Target, mitochondrial glycoprotein from Mycenaceae: MFASTTVRAISRTLRPLSARAIAAIRPTAARTFVSSARRFEATAVSQQLLEKLHQELNHEISTSETGTEGQPEFLTAFKQQGVWEINDVPGNDEVLLTRKFGNETIRVMFSVADLHDYEEDDMESQANEQGEEEEPPIELRVSVSITKTSAPGALSVDLYCAEGAFHTANITFYKSSKMSTELTMESDFARRTLYSGPPFETLDVTLQGNFEAFLQERGLDSSLAEFVAEYAQFKEQEEYVEWLDSVGKFVES

Starting nanobody (VHH), numbered sequentially along the chain: EVQLLESGGGEVQPGGSLRLSCAASGFTISDFYMHWYRQAPGKQREWVSTILSSSFKAYASSVKGRFTISRDNAKNTLYLQMSSLRAEDTAVYYCAKSVRYVVNDDLIDYWGQGTLVTVKP

Backbone model:
């Protein structure tokens, strides 16, 4: 089974490229006999793999609402509120939610990749003696960026989403709004050298409460936390089905 | 540009068989998820069957074991082989295309015009 293995391969420094591929001119006079040969690319091992991929697809589709009801009710209800715009590119791990609040633009980003890391951390809680199926708690990192049209800079809030609520980890201020919203390597490097603010839990309790009220007023509340968790699981399921099918198509051809 | 054209509908006795065809143009059907839907008079359109890019096939429980979805990539044509037909299978049958596995018509890119299947005693 080639379920996604957590790969910790961070992009290394540089790798050599500029290997100039010489265009090999192959004369067409060399007609291979392969054009009439048996198609043995689908070996017994490959056929077994394809069959197993289809068994996994059958399991995922028959036990999931992804293929039976179209968009789930939680998603339809969320869209009907008309508050958040969902930006979700098929094949990407990340999801971006965007809204306006007065003169503010609020961007909320999360990744389905965190579902795998969270499950690894909770391995010790899988075996419960209650006899009831116990799912591991869902925990996601959530990045929030708040910018204004009337002022430079961005308020960046690092949250984690667990058990239907947001928990504030850190609040950072960037003097350039591009620093908060750009996903380039230059911006990422610059962010890592800046003062990232104190750990939120070390702040005065009243200050913590005021920050949390500020975020809740902007829609970063338990309702959104529940949506983020549900959407991440929904997207992970859809991406997994797409991955199984894509691999199956490759093996089949 | 994209077109889906269904054919093969008609009248049939209970227990009979029909084969529906959907000729596609403007795209390659093996690159997309292809679906059959149906709509009985006075009812909502309902999902019947899907074939994925890997040729994995899924069926609604009401037709499983009786209907078979297939495609011919050389002819760019989708098929629905229906057997053991029942009165409740009477409906207009639609061919549909999407890029994602869905059973709700909100995410269907293109629909065919439909072909009527009538099962009469």

The structures and outcomes below are model-based predictions, and none has been tested experimentally.

## Candidate 1: Ser30Asp, Tyr101Phe, Asn104Thr

Binder Ser30 in CDR1 makes a backbone hydrogen bond to target Lys249, while Tyr101 and Asn104 in CDR3 rest against target Ile61 and Gly70, respectively. In predicted binding, the starting design has a large advantage over this candidate. No reliable pose emerges, and the loss cannot be assigned to any single change.

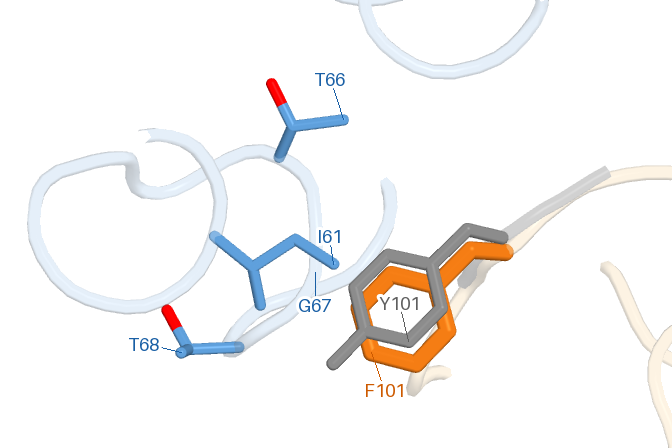
Tyr101Phe laid onto the earlier pose, with the old side chain gray, the new one orange, and target Ile61, Thr66, Gly67 and Thr68 blue. Only one of the repeated predictions is pictured each time, with dashes for its possible hydrogen bonds; a bond that most other predictions lack is treated as absent in the text.

## Candidate 2: Asn104Asp

Asn104, which lies against target Gly70, now changes alone. The variant is predicted to bind far less strongly than the starting design. Its placement is uncertain, but aspartate removes a hydrogen-bond donor and adds negative charge near target Glu69, probably a poor match for this acidic surface.

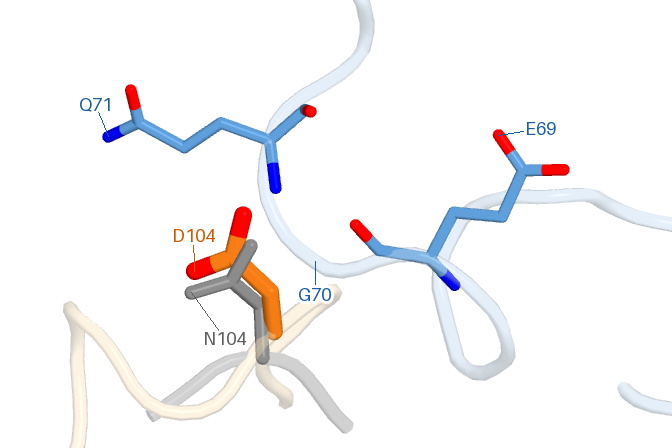
Asn104Asp laid onto the earlier pose, beside target Glu69, Gly70 and Gln71.

## Candidate 3: Tyr33Ala

Tyr33 in CDR1 hydrogen-bonds to target Glu242 and leans on Asp245. The binder bearing Tyr33Ala is expected to engage the target less tightly than the starting design does. There is no dependable pose to inspect, though alanine presumably lacks the reach and the hydroxyl needed to meet these helix residues.

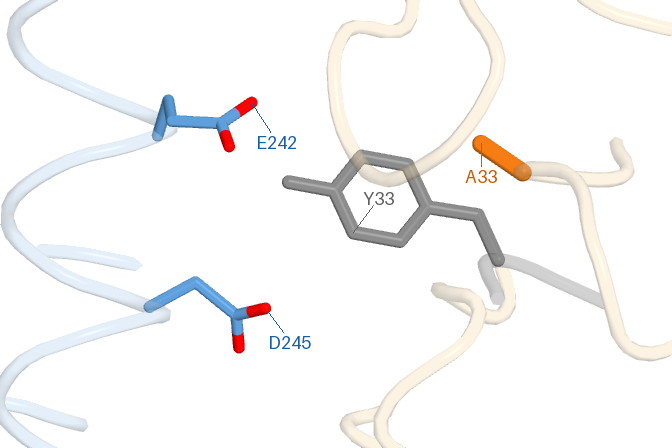
Tyr33Ala with target Glu242 and Asp245.

## Candidate 4: Ser30Gln

Glutamine replaces the serine whose backbone bonds to target Lys249. Against the starting design, Ser30Gln is at a large disadvantage in computed binding. The variant cannot be placed with confidence, and the old contact does not explain the loss, since glutamine offers the same backbone.

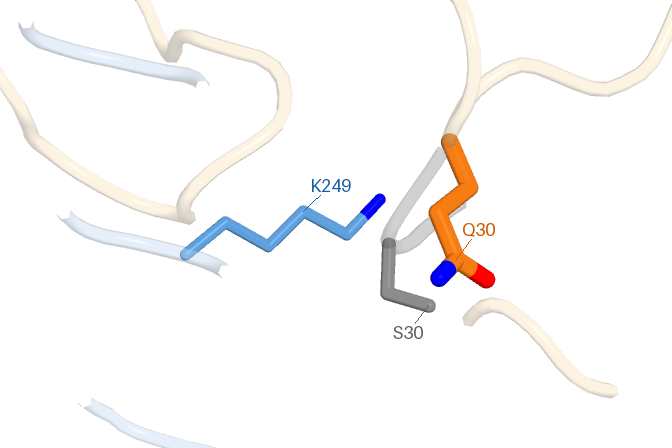
Ser30Gln with target Lys249.

## Candidate 5: Phe56Gln

Phe56 in CDR2 lies along a target helix, touching His54, Leu57, Asn58 and Ile61. The glutamine variant is modelled to bind more strongly than the starting design and becomes the best design so far.

Gln56 stays against target Leu57 and hydrogen-bonds to Asn58. The pose shifts: binder Tyr33 gains a hydrogen bond to target Asp245, and framework Trp47 meets target Glu69 and Gly70. Binder Ser30 and Asp31 release target Lys249, and binder Ser53 loses its backbone bond to Asp245. Removing the bulky ring may let the nanobody settle more favorably.

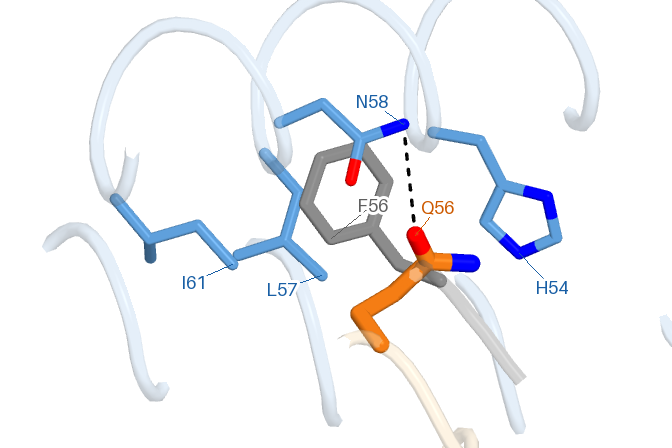
Phe56Gln with target His54, Leu57, Asn58 and Ile61.

## Candidate 6: Lys57Tyr, Arg100Tyr, Asn104Met

Binder Lys57 in CDR2 only grazes target Ile61. Arg100 in CDR3 touches target Pro90 and forms salt bridges with Glu239 and Glu242. Binder Asn104 now sits against target Leu75 and Phe234, hydrogen-bonding to Lys79, Tyr231 and, through its backbone, Glu238.

With all three changes, the binder is predicted to engage the target far less tightly than the best design so far. No trustworthy pose results. Losing the arginine's charge and the asparagine's amide could both matter, but their effects cannot be separated.

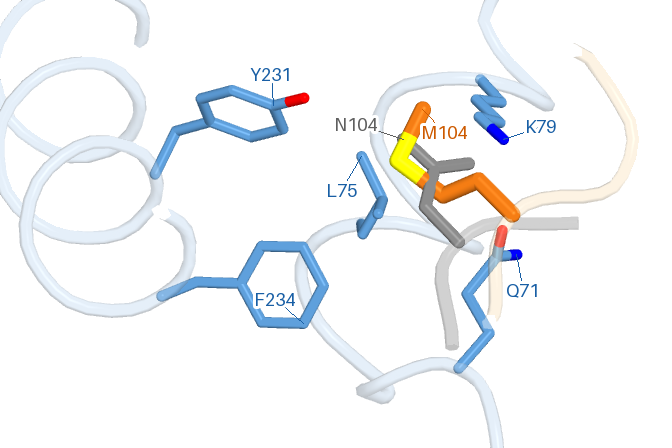
Asn104Met with target Gln71, Leu75, Lys79, Tyr231 and Phe234.

## Candidate 7: Ala58Asp

Binder Ala58 in CDR2 rests on target Ile61. Modelled binding favors the best design so far over Ala58Asp by a wide margin. The new contacts are uncertain, but pressing a carboxylate against isoleucine would likely cost hydration without supplying a polar partner.

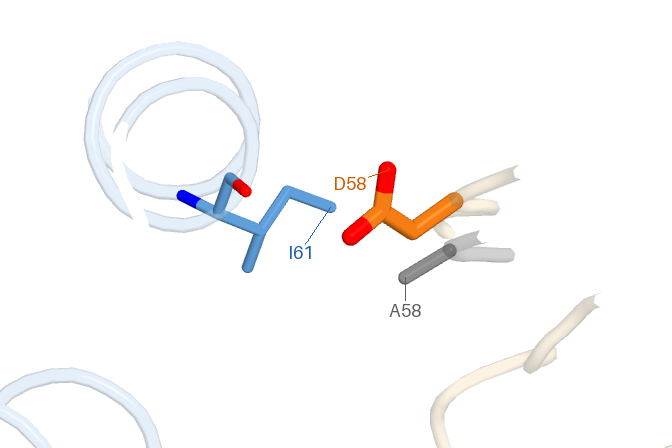
Ala58Asp with target Ile61.

## Candidate 8: Ser53Leu, Gln56Phe, Val103Lys

In CDR2, Ser53 hydrogen-bonds to target Asp245 and touches Lys249, while Gln56 contacts target Leu57 and Asn58. Val103 in CDR3 lies against target Gly70 and Phe234, with a backbone bond to Glu238. The variant is predicted to bind more strongly than the best design so far, and all three changes carry forward.

Leu53 bonds to target Asp245 through its backbone, and Phe56 covers target Leu57, Asn58 and Ile61. Lys103 keeps valine's contacts and adds a hydrogen bond to the backbone of target Glu69. Some contacts disappear, including binder Tyr33's bond to target Glu242. Lysine's long stem and positive tip plausibly suit this acidic region, although no single change can take the credit.

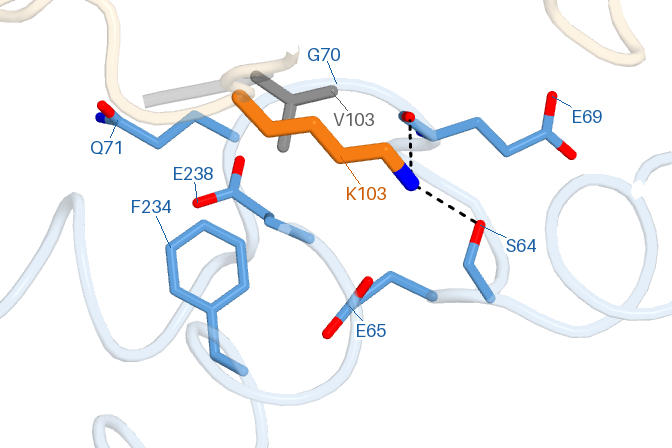
Val103Lys with target Glu65, Glu69, Gly70, Phe234 and Glu238.

## Candidate 9: Asp106Leu

Asp106 in CDR3 forms a salt bridge with target Lys79. The binder bearing Asp106Leu is expected to hold the target far less tightly than the best design so far does. Leu106 scarcely reaches that lysine, so the likely cost is a charge pair lost with nothing in return.

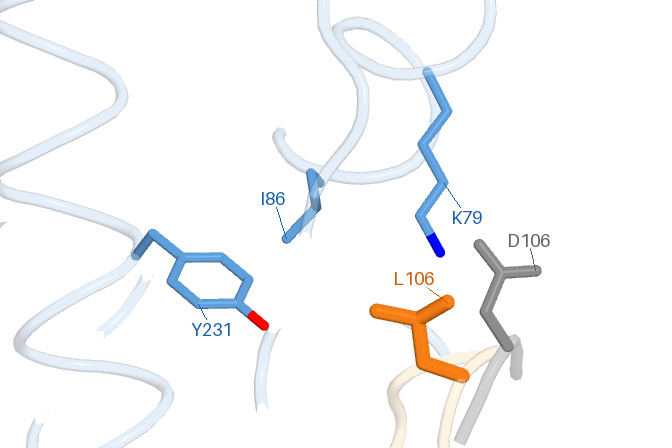
Asp106Leu with target Lys79, Ile86 and Tyr231.

## Candidate 10: Asp106Tyr

The same partner of target Lys79 becomes tyrosine. In computed binding, the advantage goes to the best design so far. In a shifted pose, Tyr106 contacts target Gly70, Gln71 and Phe234 and hydrogen-bonds to Glu238, while binder Ser55 and Asn104 gain hydrogen bonds. These may partly offset the missing salt bridge, making the loss smaller than with leucine.

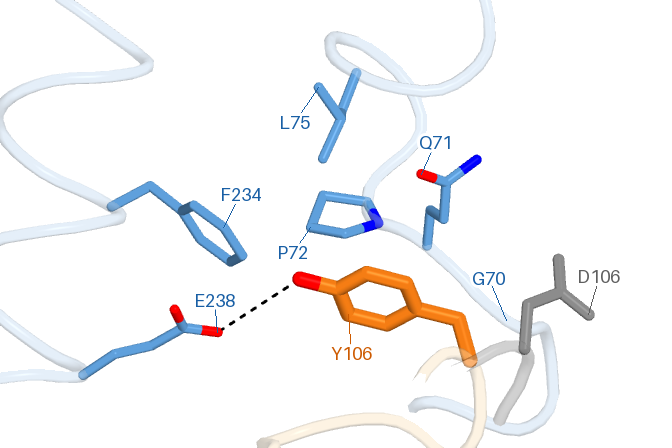
Asp106Tyr, with the old binder laid onto the new pose, near target Gly70, Gln71, Phe234 and Glu238.

## Candidate 11: Leu52His

Leu52 in CDR2 sits against target Leu57 and Asp245. The histidine variant is modelled to bind far less strongly than the best design so far. His52 hydrogen-bonds to target Asp245 but leaves Leu57, and binder Leu53 and Ser54 lose their backbone bonds to that aspartate. The polar ring appears to disturb both the hydrophobic contact and the loop's grip.

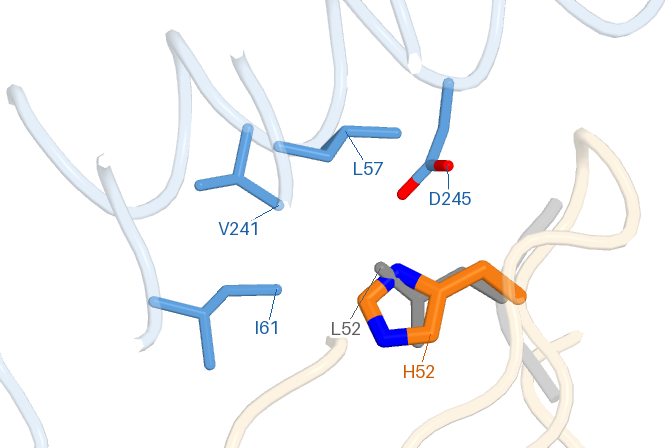
Leu52His, with the old binder laid onto the new pose, near target Leu57, Ile61, Val241 and Asp245.

## Candidate 12: Leu52Ile

The leucine touching target Leu57 and Asp245 is exchanged for its isomer. This binder is predicted to engage the target far less tightly than the best design so far. Ile52 reaches target Leu57, Ile61 and Asp245, but in a different pose. These contacts do not explain the loss; branching closer to the backbone may fit the loop poorly.

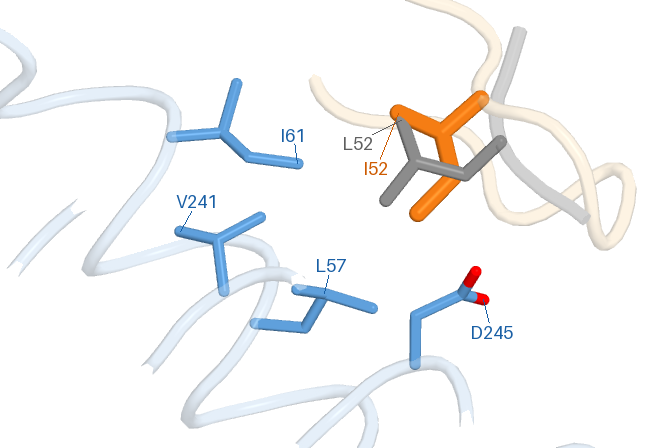
Leu52Ile with target Leu57, Ile61, Val241 and Asp245.

## Candidate 13: Ser54Arg

Binder Ser54 in CDR2 hydrogen-bonds to target Asp245 through both backbone and side chain. Against Ser54Arg, the best design so far has a large advantage in predicted binding. The variant finds no reliable pose. Despite its complementary charge, arginine is probably too long to reproduce serine's close bonding.

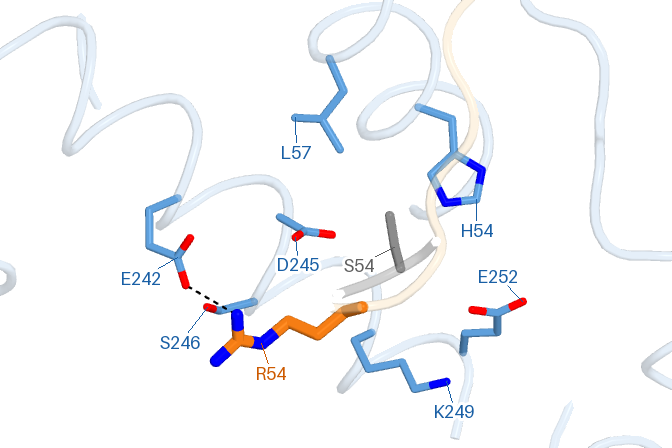
Ser54Arg with target His54, Leu57, Asp245, Lys249 and Glu252.

## Candidate 14: Phe56Tyr, Tyr101Phe, Asp105Pro

Phe56 covers target Leu57, Asn58 and Ile61. Tyr101 lies against target Glu238, Val241 and Glu242, with a backbone bond to the last, while Asp105 in CDR3 only brushes target Gln71 and Lys79. The variant is expected to bind about as strongly as the best design so far, and its changes are not kept.

The pose shifts, and Tyr56 adds contact with target His54 and a hydrogen bond to Asn58. Phe101 keeps the backbone bond but moves to target Ile61 and Gly67, and Pro105 hardly meets target Glu69. The changes may be individually neutral or may cancel.

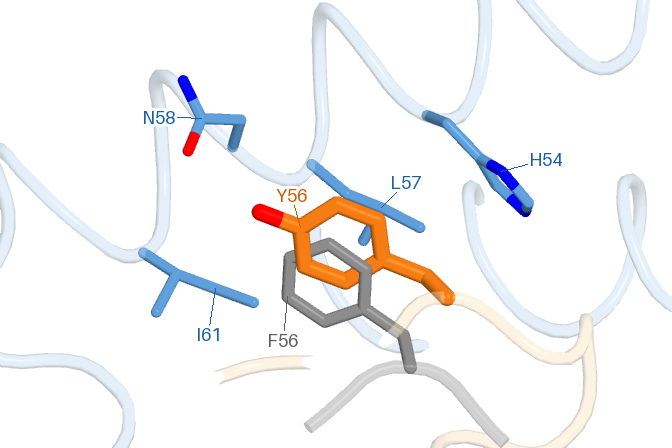
Phe56Tyr with target His54, Leu57, Asn58 and Ile61.

## Candidate 15: Tyr33Asp, Arg100Lys, Lys103Ile

Tyr33 touches target Glu242 and bonds to Asp245, and Arg100 pairs with target Glu239 and Glu242. Lys103 contacts target Glu69, Gly70, Phe234 and Glu238. The binder bearing these changes is modelled to engage the target far less tightly than the best design so far.

In a different pose, Asp33 has no stable contact, Lys100 just skims target Pro90, and Ile103 rests on target Asp88. A more negative binder plausibly suits this acidic site less well, but the individual effects are unresolved.

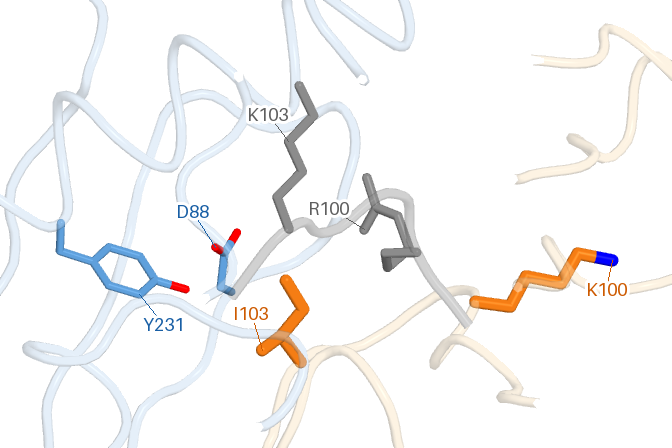
Lys103Ile and Arg100Lys, with the old binder laid onto the new pose, near target Asp88 and Tyr231.

## Candidate 16: Phe56Leu

Leucine replaces the ring lying over target Leu57, Asn58 and Ile61. Predicted binding gives Phe56Leu a large advantage over the best design so far, and the change carries forward.

Leu56 retains target Leu57 and Asn58, and the gains appear in the binder's framework. Trp47 meets target Thr68, Ser61 forms a backbone-to-backbone hydrogen bond with that threonine, and Lys64 bonds to the backbone of target Ser62. As with glutamine, a smaller side chain may let the framework approach, and leucine also suits the hydrophobic Leu57.

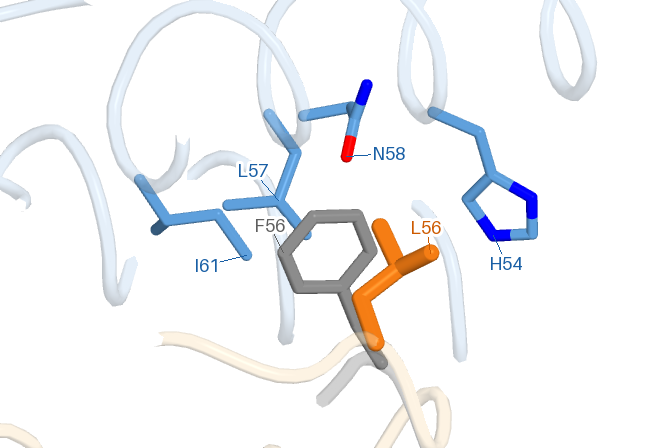
Phe56Leu with target His54, Leu57, Asn58 and Ile61.

## Candidate 17: Tyr101Met

Tyr101 rests on target Glu238, Val241 and Glu242 and makes a backbone bond to Glu242. The methionine variant is computed to bind far less strongly than the best design so far. Met101 touches target Ile61 instead, binder Ala58 loses that contact, and binder Lys64 and Lys103 lose bonds to the target backbone. A rigid ring may brace CDR3 in a way that flexible methionine cannot.

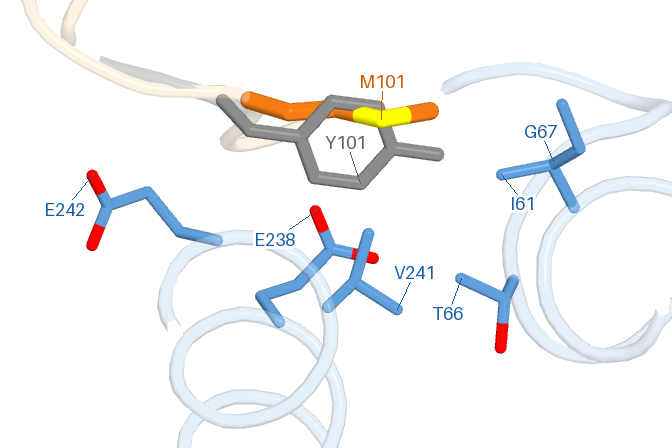
Tyr101Met with target Ile61, Glu238, Val241 and Glu242.

## What the predictions favor

The best design overall is candidate 16, which differs from the start by Ser53Leu, Phe56Leu and Val103Lys. Its interface is modelled with confidence, and its predicted binding is far stronger than the start's.

Final sequence: EVQLLESGGGEVQPGGSLRLSCAASGFTISDFYMHWYRQAPGKQREWVSTILLSSLKAYASSVKGRFTISRDNAKNTLYLQMSSLRAEDTAVYYCAKSVRYVKNDDLIDYWGQGTLVTVKP

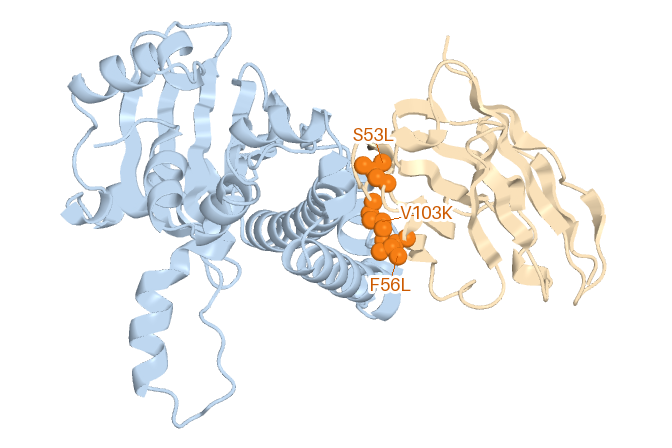
The whole final complex, with the target pale blue, the binder pale orange, and side chains that differ from the start as orange spheres.

In CDR2, the predictions favor compact side chains against the target helices. Binder Leu52, Leu56 and Ala58 cover target Leu57 and Ile61, with leucine preferred to phenylalanine at position 56. Target Asp245 is held by binder Ser54, the backbone of Leu53, and Tyr33 from CDR1. Framework Trp47 and Ser61 extend the interface to the target loop around Thr68.

In CDR3, they favor locally matched charges: Arg100 toward target Glu239 and Glu242, and Asp106 toward target Lys79. They also favor an aromatic ring at position 101 and a neutral amide at 104. Lys103 fits near target Glu69, although its benefit, like that of Leu53, is never isolated.

The predictions argue against negative charge at binder positions 58 and 104, long side chains at 30 and 54, trimming Tyr33, and removing the charge at 106. They also disfavor replacing Leu52, even with the closely related isoleucine.